Scientist: The target is the protein kinase domain of Xenopus laevis Wee1-like protein kinase 2-C: FLEIEKIGAGEFGSVFKCVKRLDGCFYVIKRSKKPLAGSTDEQLALREVYAHAVLGHHPHVVRYYSAWAEDDHMIIQNEYCNGGSLQDLIMENNKKGQFVPEQELKEILLQVSMGLKYIHGSGLVHMDIKPSNIFICRKQTEVGEDESDGEDDVSSASVLYKIGDLGHVTSILNPQVEEGDSRFLANEILQEDYRQLPKADIFALGLTIALAAGAAPLPCNEDGWHHIRKGNLPHIPQPLTPAFLALLKLLVHPDPATRPPAASLAKNSVLRRCV

The starting minibinder is: MKKKTLNFELDIEGIMPGETFDKAMEWYKKNRKFFDKIIKFLVEVKDGKFRIRFIVELKEDNQ

Modelled complex:
Amino acid sequence: FLEIEKIGAGEFGSVFKCVKRLDGCFYVIKRSKKPLAGSTDEQLALREVYAHAVLGHHPHVVRYYSAWAEDDHMIIQNEYCNGGSLQDLIMENNKKGQFVPEQELKEILLQVSMGLKYIHGSGLVHMDIKPSNIFICRKQTEVGEDESDGEDDVSSASVLYKIGDLGHVTSILNPQVEEGDSRFLANEILQEDYRQLPKADIFALGLTIALAAGAAPLPCNEDGWHHIRKGNLPHIPQPLTPAFLALLKLLVHPDPATRPPAASLAKNSVLRRCV
Amino acid sequence: MKKKTLNFELDIEGIMPGETFDKAMEWYKKNRKFFDKIIKFLVEVKDGKFRIRFIVELKEDNQ
Repeated sequence: FLEIEKIGAGEFGSVFKCVKRLDGCFYVIKRSKKPLAGSTDEQLALREVYAHAVLGHHPHVVRYYSAWAEDDHMIIQNEYCNGGSLQDLIMENNKKGQFVPEQELKEILLQVSMGLKYIHGSGLVHMDIKPSNIFICRKQTEVGEDESDGEDDVSSASVLYKIGDLGHVTSILNPQVEEGDSRFLANEILQEDYRQLPKADIFALGLTIALAAGAAPLPCNEDGWHHIRKGNLPHIPQPLTPAFLALLKLLVHPDPATRPPAASLAKNSVLRRCV
Repeated sequence: MKKKTLNFELDIEGIMPGETFDKAMEWYKKNRKFFDKIIKFLVEVKDGKFRIRFIVELKEDNQ
């Protein structure tokens, strides 16, 4: 691989955009921190690799290709998403004084819900859903057959939204919770109530969409944190239809049982484009 | 003198990917204390099953 640029850093380590010399294609290479030696960082790296290996391919999950060890580093080769993260889009729009329009917000919510349906249906939970872990892949092809009315019409869209960063994944039945970003944490997870873990991903998704819609940055360890967990959706500074706003309020409901599951969201009529 | 290396293979059989994930993590947690480092890590599909292979360097033993 030829390293083109470092595109990030995180709990795993450094993240690079690379070209594979044999095929000339772009990939993301994640390189773990040193030393690994059974550390928490090693466990997070293996969680990500194992989660990818058992999940396989899905259109709304960042594709995994391979992982190996090199010079005391764990290396993960993933799909390159040419649109960056949803966090990058939010920051770019804030700089321009623009909002993500409701139609695109619905598309993001629908596609991420399809990815979560797959993850949750596989017996796993993501546990770190946030804008920086949602990736954007912009297709260059707009062919006529992509306008078919099939159930997979979303996967044929010009923009794909994909869930990445599986380092906090755990199983539903035997959870070993390593809490993700506290700003997106559902209250029941703080209470160590792990009976409905998929609904914690739904809560974090609701906050993710609110941020994409233009909400101010989320509070951390403050009265604002608790205010949100009482069921108060962050203020959204653009007009949204009442039906869509009501749906977002359900995603952040204090009772995890009231939050819709990903499978329900993936077929929700409010989110689907009418032709 | 070279450190001793071992090849471990874990054949992952799963009705559910979550069960397979748990088995892989459980094996790692149980056995990591015996490793000095993980030299190679490989995931492959063989006969429709997931296989995770570890090549590890054992901790030094001066005994």

Colleague: Every structure and every effect on binding here is computed, not measured.

Scientist: What does Y28F do to the binder?

Colleague: Y28, in helix 1, hydrogen-bonds to target E42 and rests against E42, Q43 and L46. The mutation is predicted to be neutral, so the starting design remains the current lead. Phenylalanine keeps only the E42 and L46 packing, and binder F21 loses target T170. The hydroxyl apparently adds little.

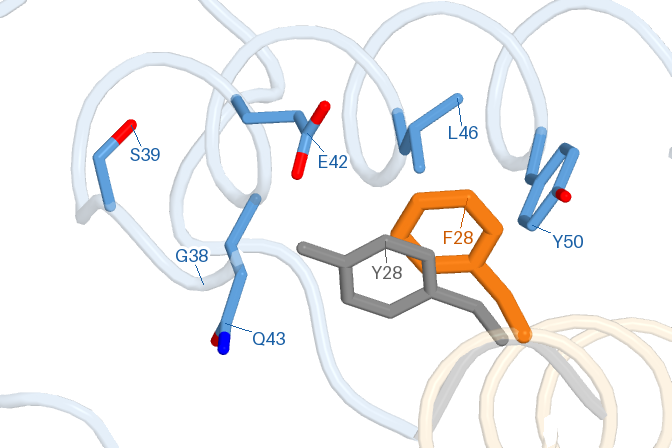
Y28F, with the old side chain in gray, the new in orange, and target residues including E42, Q43 and L46 in blue. The close-ups each come from a single predicted structure, whose polar contacts are dashed; the text counts only contacts that most of the models share.

Scientist: And A24W, in the same helix?

Colleague: A24 sits against target Y50. With tryptophan, the modelled interface deteriorates. The ring reaches target A53 and V54 as well as Y50, but its bulk may crowd a spot where the two helices come close.

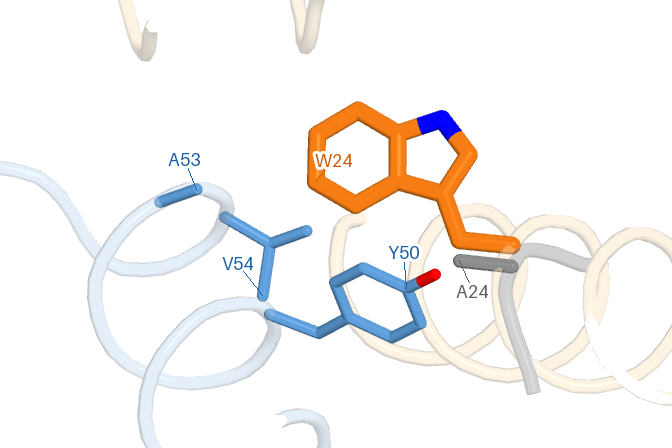
A24W beside target Y50, A53 and V54.

Scientist: How about P17V/G18Q?

Colleague: At the start of helix 1, P17 touches target V54 and S122, while G18 forms a backbone-to-backbone hydrogen bond with S122. Predicted affinity falls sharply. The variant cannot be placed reliably on the target, so its contacts are unknown. Proline and glycine may shape the backbone for this close approach, though their effects cannot be separated here.

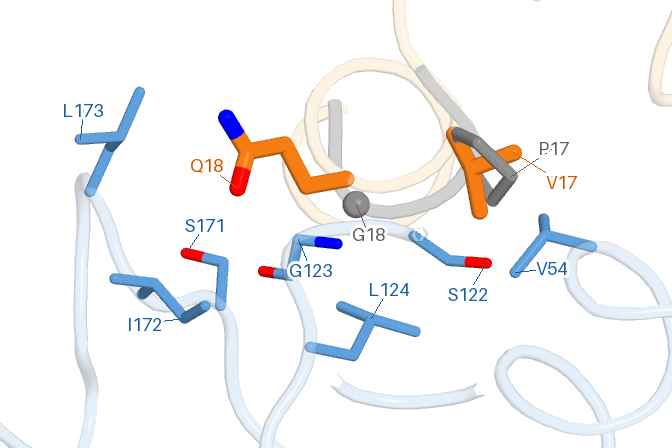
P17V/G18Q with target residues including V54, S122 and G123.

Scientist: What happens with F41Y/L42K in strand 2?

Colleague: F41 lies on target L46, V49, A67 and M74, whereas L42 has no lasting contact. The pair is predicted to be beneficial, and this variant becomes the current lead. Y41 keeps those partners and adds target W68 and A69, binder V45 gains target A53, and K42 stays off the interface. Tyrosine may fit the patch better, or lysine may suit an exposed strand position; neither is tested alone.

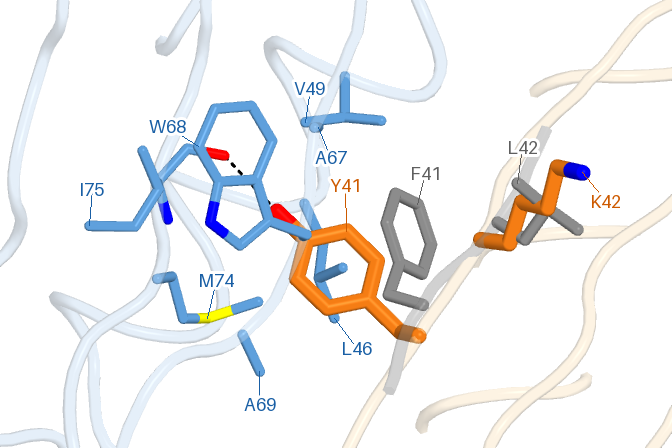
F41Y/L42K with target residues including L46, V49, W68 and A69.

Scientist: What does P17Q do on that background?

Colleague: It replaces the proline lying against target V54 and S122, and the variant is predicted to bind worse. Glutamine touches the same residues, and binder V43 even gains a backbone hydrogen bond to target Y64, so the contacts don't explain the loss. Perhaps proline's rigidity helps define the start of the helix.

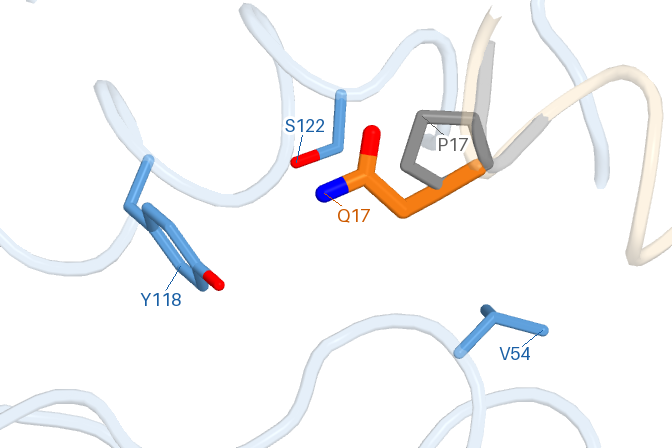
P17Q near target V54, Y118 and S122.

Scientist: And K29S/K37H?

Colleague: K29 in helix 1 holds a positive charge near target R47, also positive, and K37 in strand 2 grazes target D72. Together the mutations are predicted to be deleterious. S29 leaves the interface and H37 hydrogen-bonds to D72, while binder V45 loses target A53. Relieving a likely repulsion and adding a hydrogen bond may not make up for the lost packing, or for losing lysine's charge near D72.

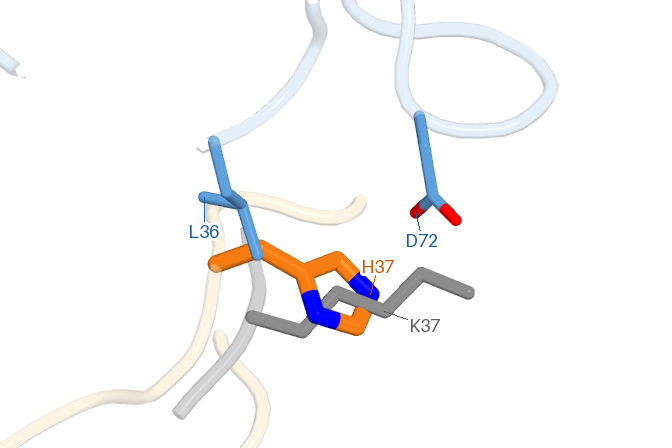
K37H with target L36 and D72.

Scientist: How does D22S/M25V fare?

Colleague: Both are in helix 1, where D22 hydrogen-bonds to target S171 and M25 lies across target R47 and Y50. Predicted affinity falls. Serine preserves the hydrogen bond, but valine reaches only Y50. Binder K29 gains a hydrogen bond to target Q176, and binder I38 meets target E42. The lost R47 contact could be responsible, as could valine's weaker preference for helices, but serine may contribute too.

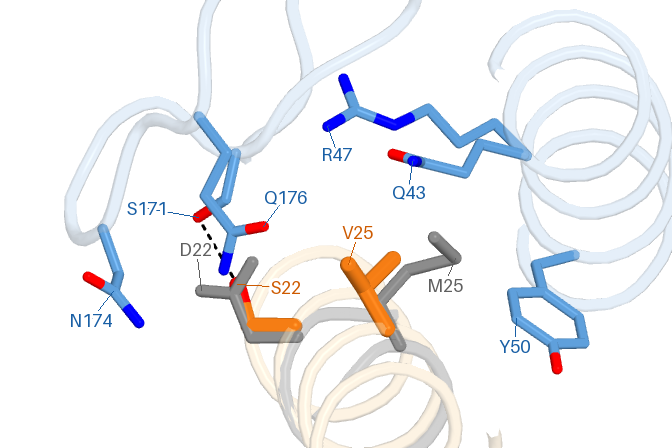
D22S/M25V with target residues including R47, Y50 and S171.

Scientist: What about F21T?

Colleague: F21 projects from helix 1 among target R47, Y50, A51, L124, V169 and T170. The modelled interface deteriorates greatly. Threonine touches only target Y50 and V54, and is probably too short and polar to fill the largely hydrophobic pocket that the ring occupies.

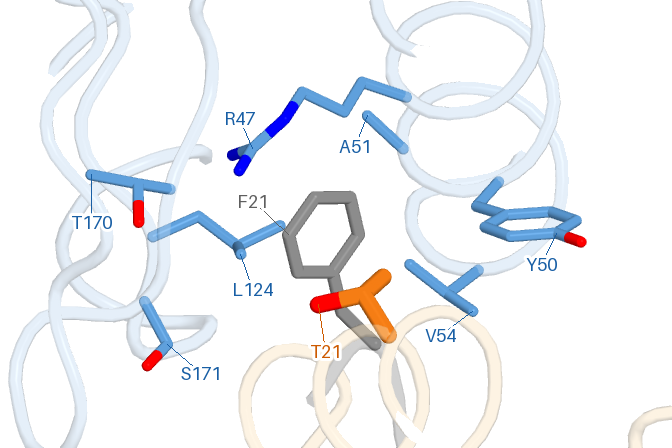
F21T among target residues including Y50, A51, V54 and L124.

Scientist: What comes of R32M/I39Y?

Colleague: R32 in helix 1 contacts target A37 and forms a salt bridge with E42, while I39 in strand 2 just brushes target A69. This variant is predicted to bind far worse. M32 touches only target G38, Y39 still hardly reaches A69, and binder Y28 loses target Q43. The missing salt bridge is a plausible cause, although I39Y could share the blame.

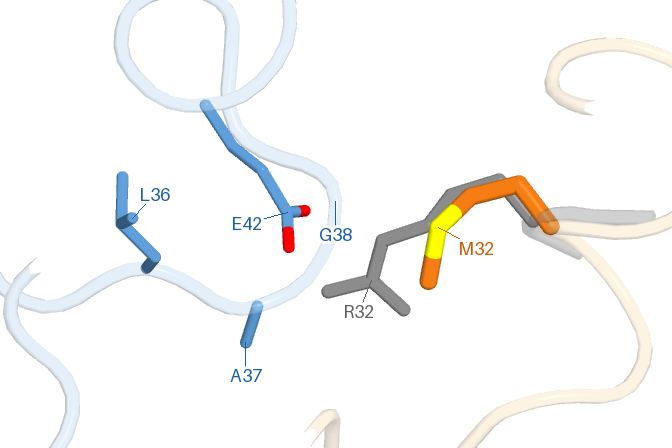
R32M near target L36, A37, G38 and E42.

Scientist: And F21G?

Colleague: That removes the ring seated between the target helix bearing Y50 and the loops bearing L124 and V169. It is predicted to be strongly deleterious, and no dependable binding arrangement emerges. Glycine would leave the pocket empty and may also loosen the binder's helix.

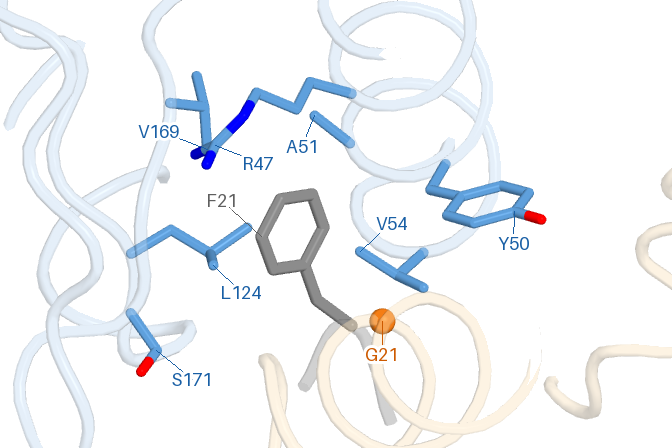
F21G laid onto the earlier design's pose, with target residues including Y50, L124 and V169.

Scientist: What does E26N/Y41W do?

Colleague: E26 in helix 1 makes no persistent contact, and Y41 covers target L46, V49, A67, W68, A69 and M74. The modelled interface deteriorates. W41 keeps the same partners, and N26 skims target Q176. Binder K29 gains a hydrogen bond to Q176, and target L46 trades binder F54 for M25. The larger ring might disturb nearby packing, but the contacts give no clear explanation.

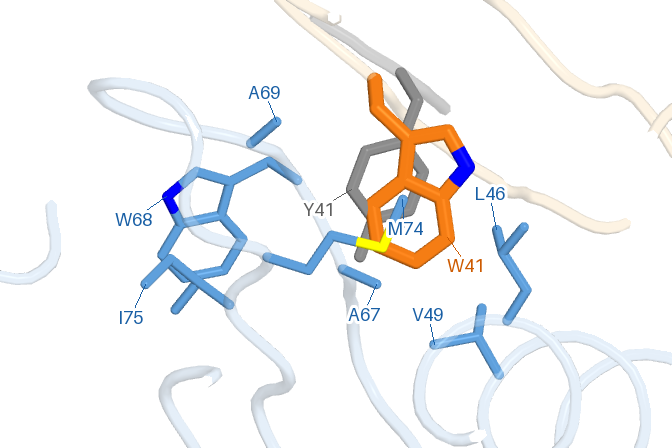
Y41W with target residues including L46, V49, W68 and M74.

Scientist: How about K23R/K40D?

Colleague: K23 in helix 1 has no regular partner on the target, and K40 in strand 2 only grazes target A69. Predicted affinity rises, making this the current lead. R23 remains off the interface, but D40 hydrogen-bonds to the backbone of A69, and binder V43 gains a backbone hydrogen bond to target Y64. These bonds may secure strand 2 against the target, though K23R could also contribute.

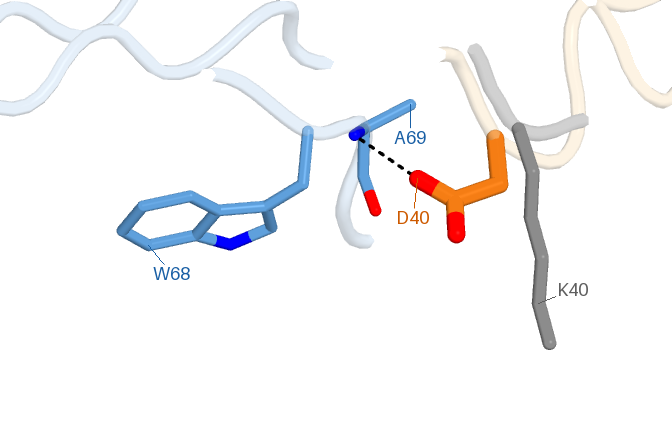
K40D beside target W68 and A69.

Scientist: What happens with F21E/K37M?

Colleague: In the current lead, F21 nestles against target R47, Y50, A51, L124 and V169, and K37 forms a salt bridge with target D72. Predicted affinity falls steeply, and the binder's placement becomes uncertain. Burying a charge in the pocket is probably costly, consistent with the other F21 replacements, but methionine also gives up the salt bridge.

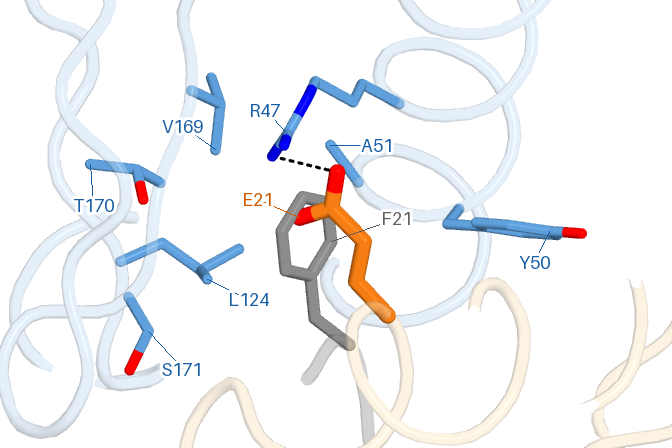
F21E among target residues including R47, Y50, L124 and V169.

Scientist: And R53E, in strand 3?

Colleague: Binder R53 has no sustained contact with the target. The variant is predicted to bind better and becomes the current lead. E53 makes no sustained contact either, but binder M16 now meets target S122, and binder I38 meets target E42. The effect seems indirect, perhaps through the binder's overall charge or the way its sheet settles.

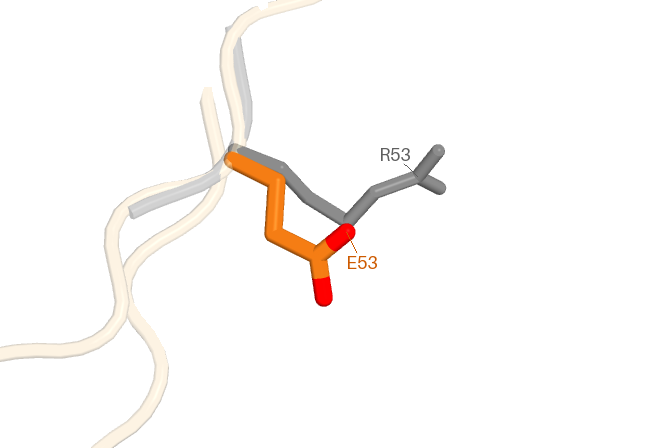
R53E, with no target residue close enough to be drawn.

Scientist: What does I39L/Y41I do?

Colleague: I39 lightly touches target A69. Y41 covers its patch around target V49 and W68, and now also hydrogen-bonds to the backbone of target I75. The pair is predicted to be neutral, so the current lead stands. L39 still brushes A69, while I41 keeps only W68. Binder V45 and F50 lose target A53, and binder D22 gains a hydrogen bond to target N174. The contacts don't explain why so much lost packing is tolerated, but tyrosine appears dispensable on this background.

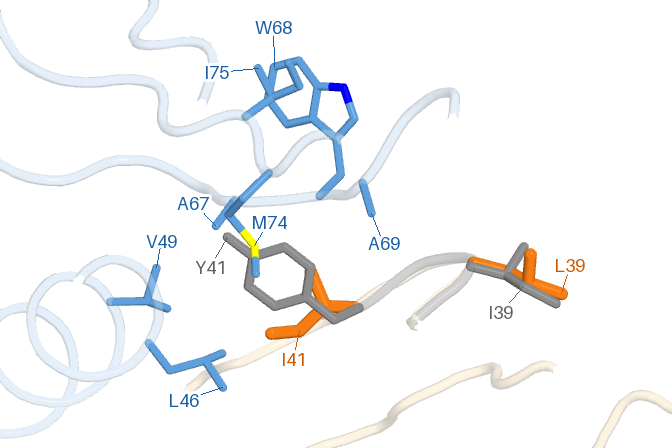
I39L/Y41I with target residues including V49, W68, A69 and I75.

Scientist: Which design is best overall?

Colleague: The one carrying K23R/K40D/F41Y/L42K/R53E. Its interface is modelled with confidence, and it is predicted to bind far better than the start: MKKKTLNFELDIEGIMPGETFDRAMEWYKKNRKFFDKIIDYKVEVKDGKFRIEFIVELKEDNQ

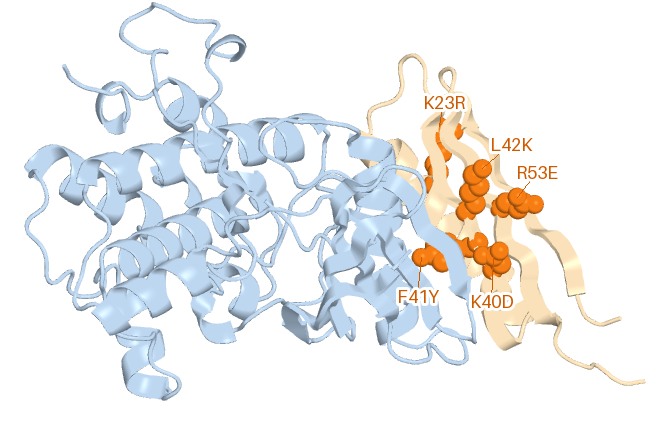
The final complex, with the target in pale blue, the binder in pale orange and side chains that differ from the start as orange spheres.

Scientist: So what does this target want from a binder?

Colleague: The predictions favor a helix and sheet that together cover the target helix running from E42 to V54. The clearest preference is for a large hydrophobic side chain at binder position 21, where phenylalanine fills the pocket; avoid small or charged replacements. Along binder helix 1, they favor proline at 17 and a small residue at 24, facing target Y50. Paired mutations suggest, less firmly, keeping binder G18 by target S122, the long M25 across target R47 and Y50, and the positive R32 and K37 opposite target E42 and D72. Either tyrosine or phenylalanine serves at 28.

On binder strand 2, the predictions favor aspartate at 40, accepting a hydrogen bond from the target backbone, and tyrosine at 41, though each arrives with another mutation. Isoleucine at 41 is tolerated in one pairing, whereas tryptophan is disfavored in another. Away from the interface, glutamate is preferred to arginine at binder position 53. Avoid adding bulk or hydrogen bonds merely to gain contacts, since several variants gain them and are still predicted to bind worse.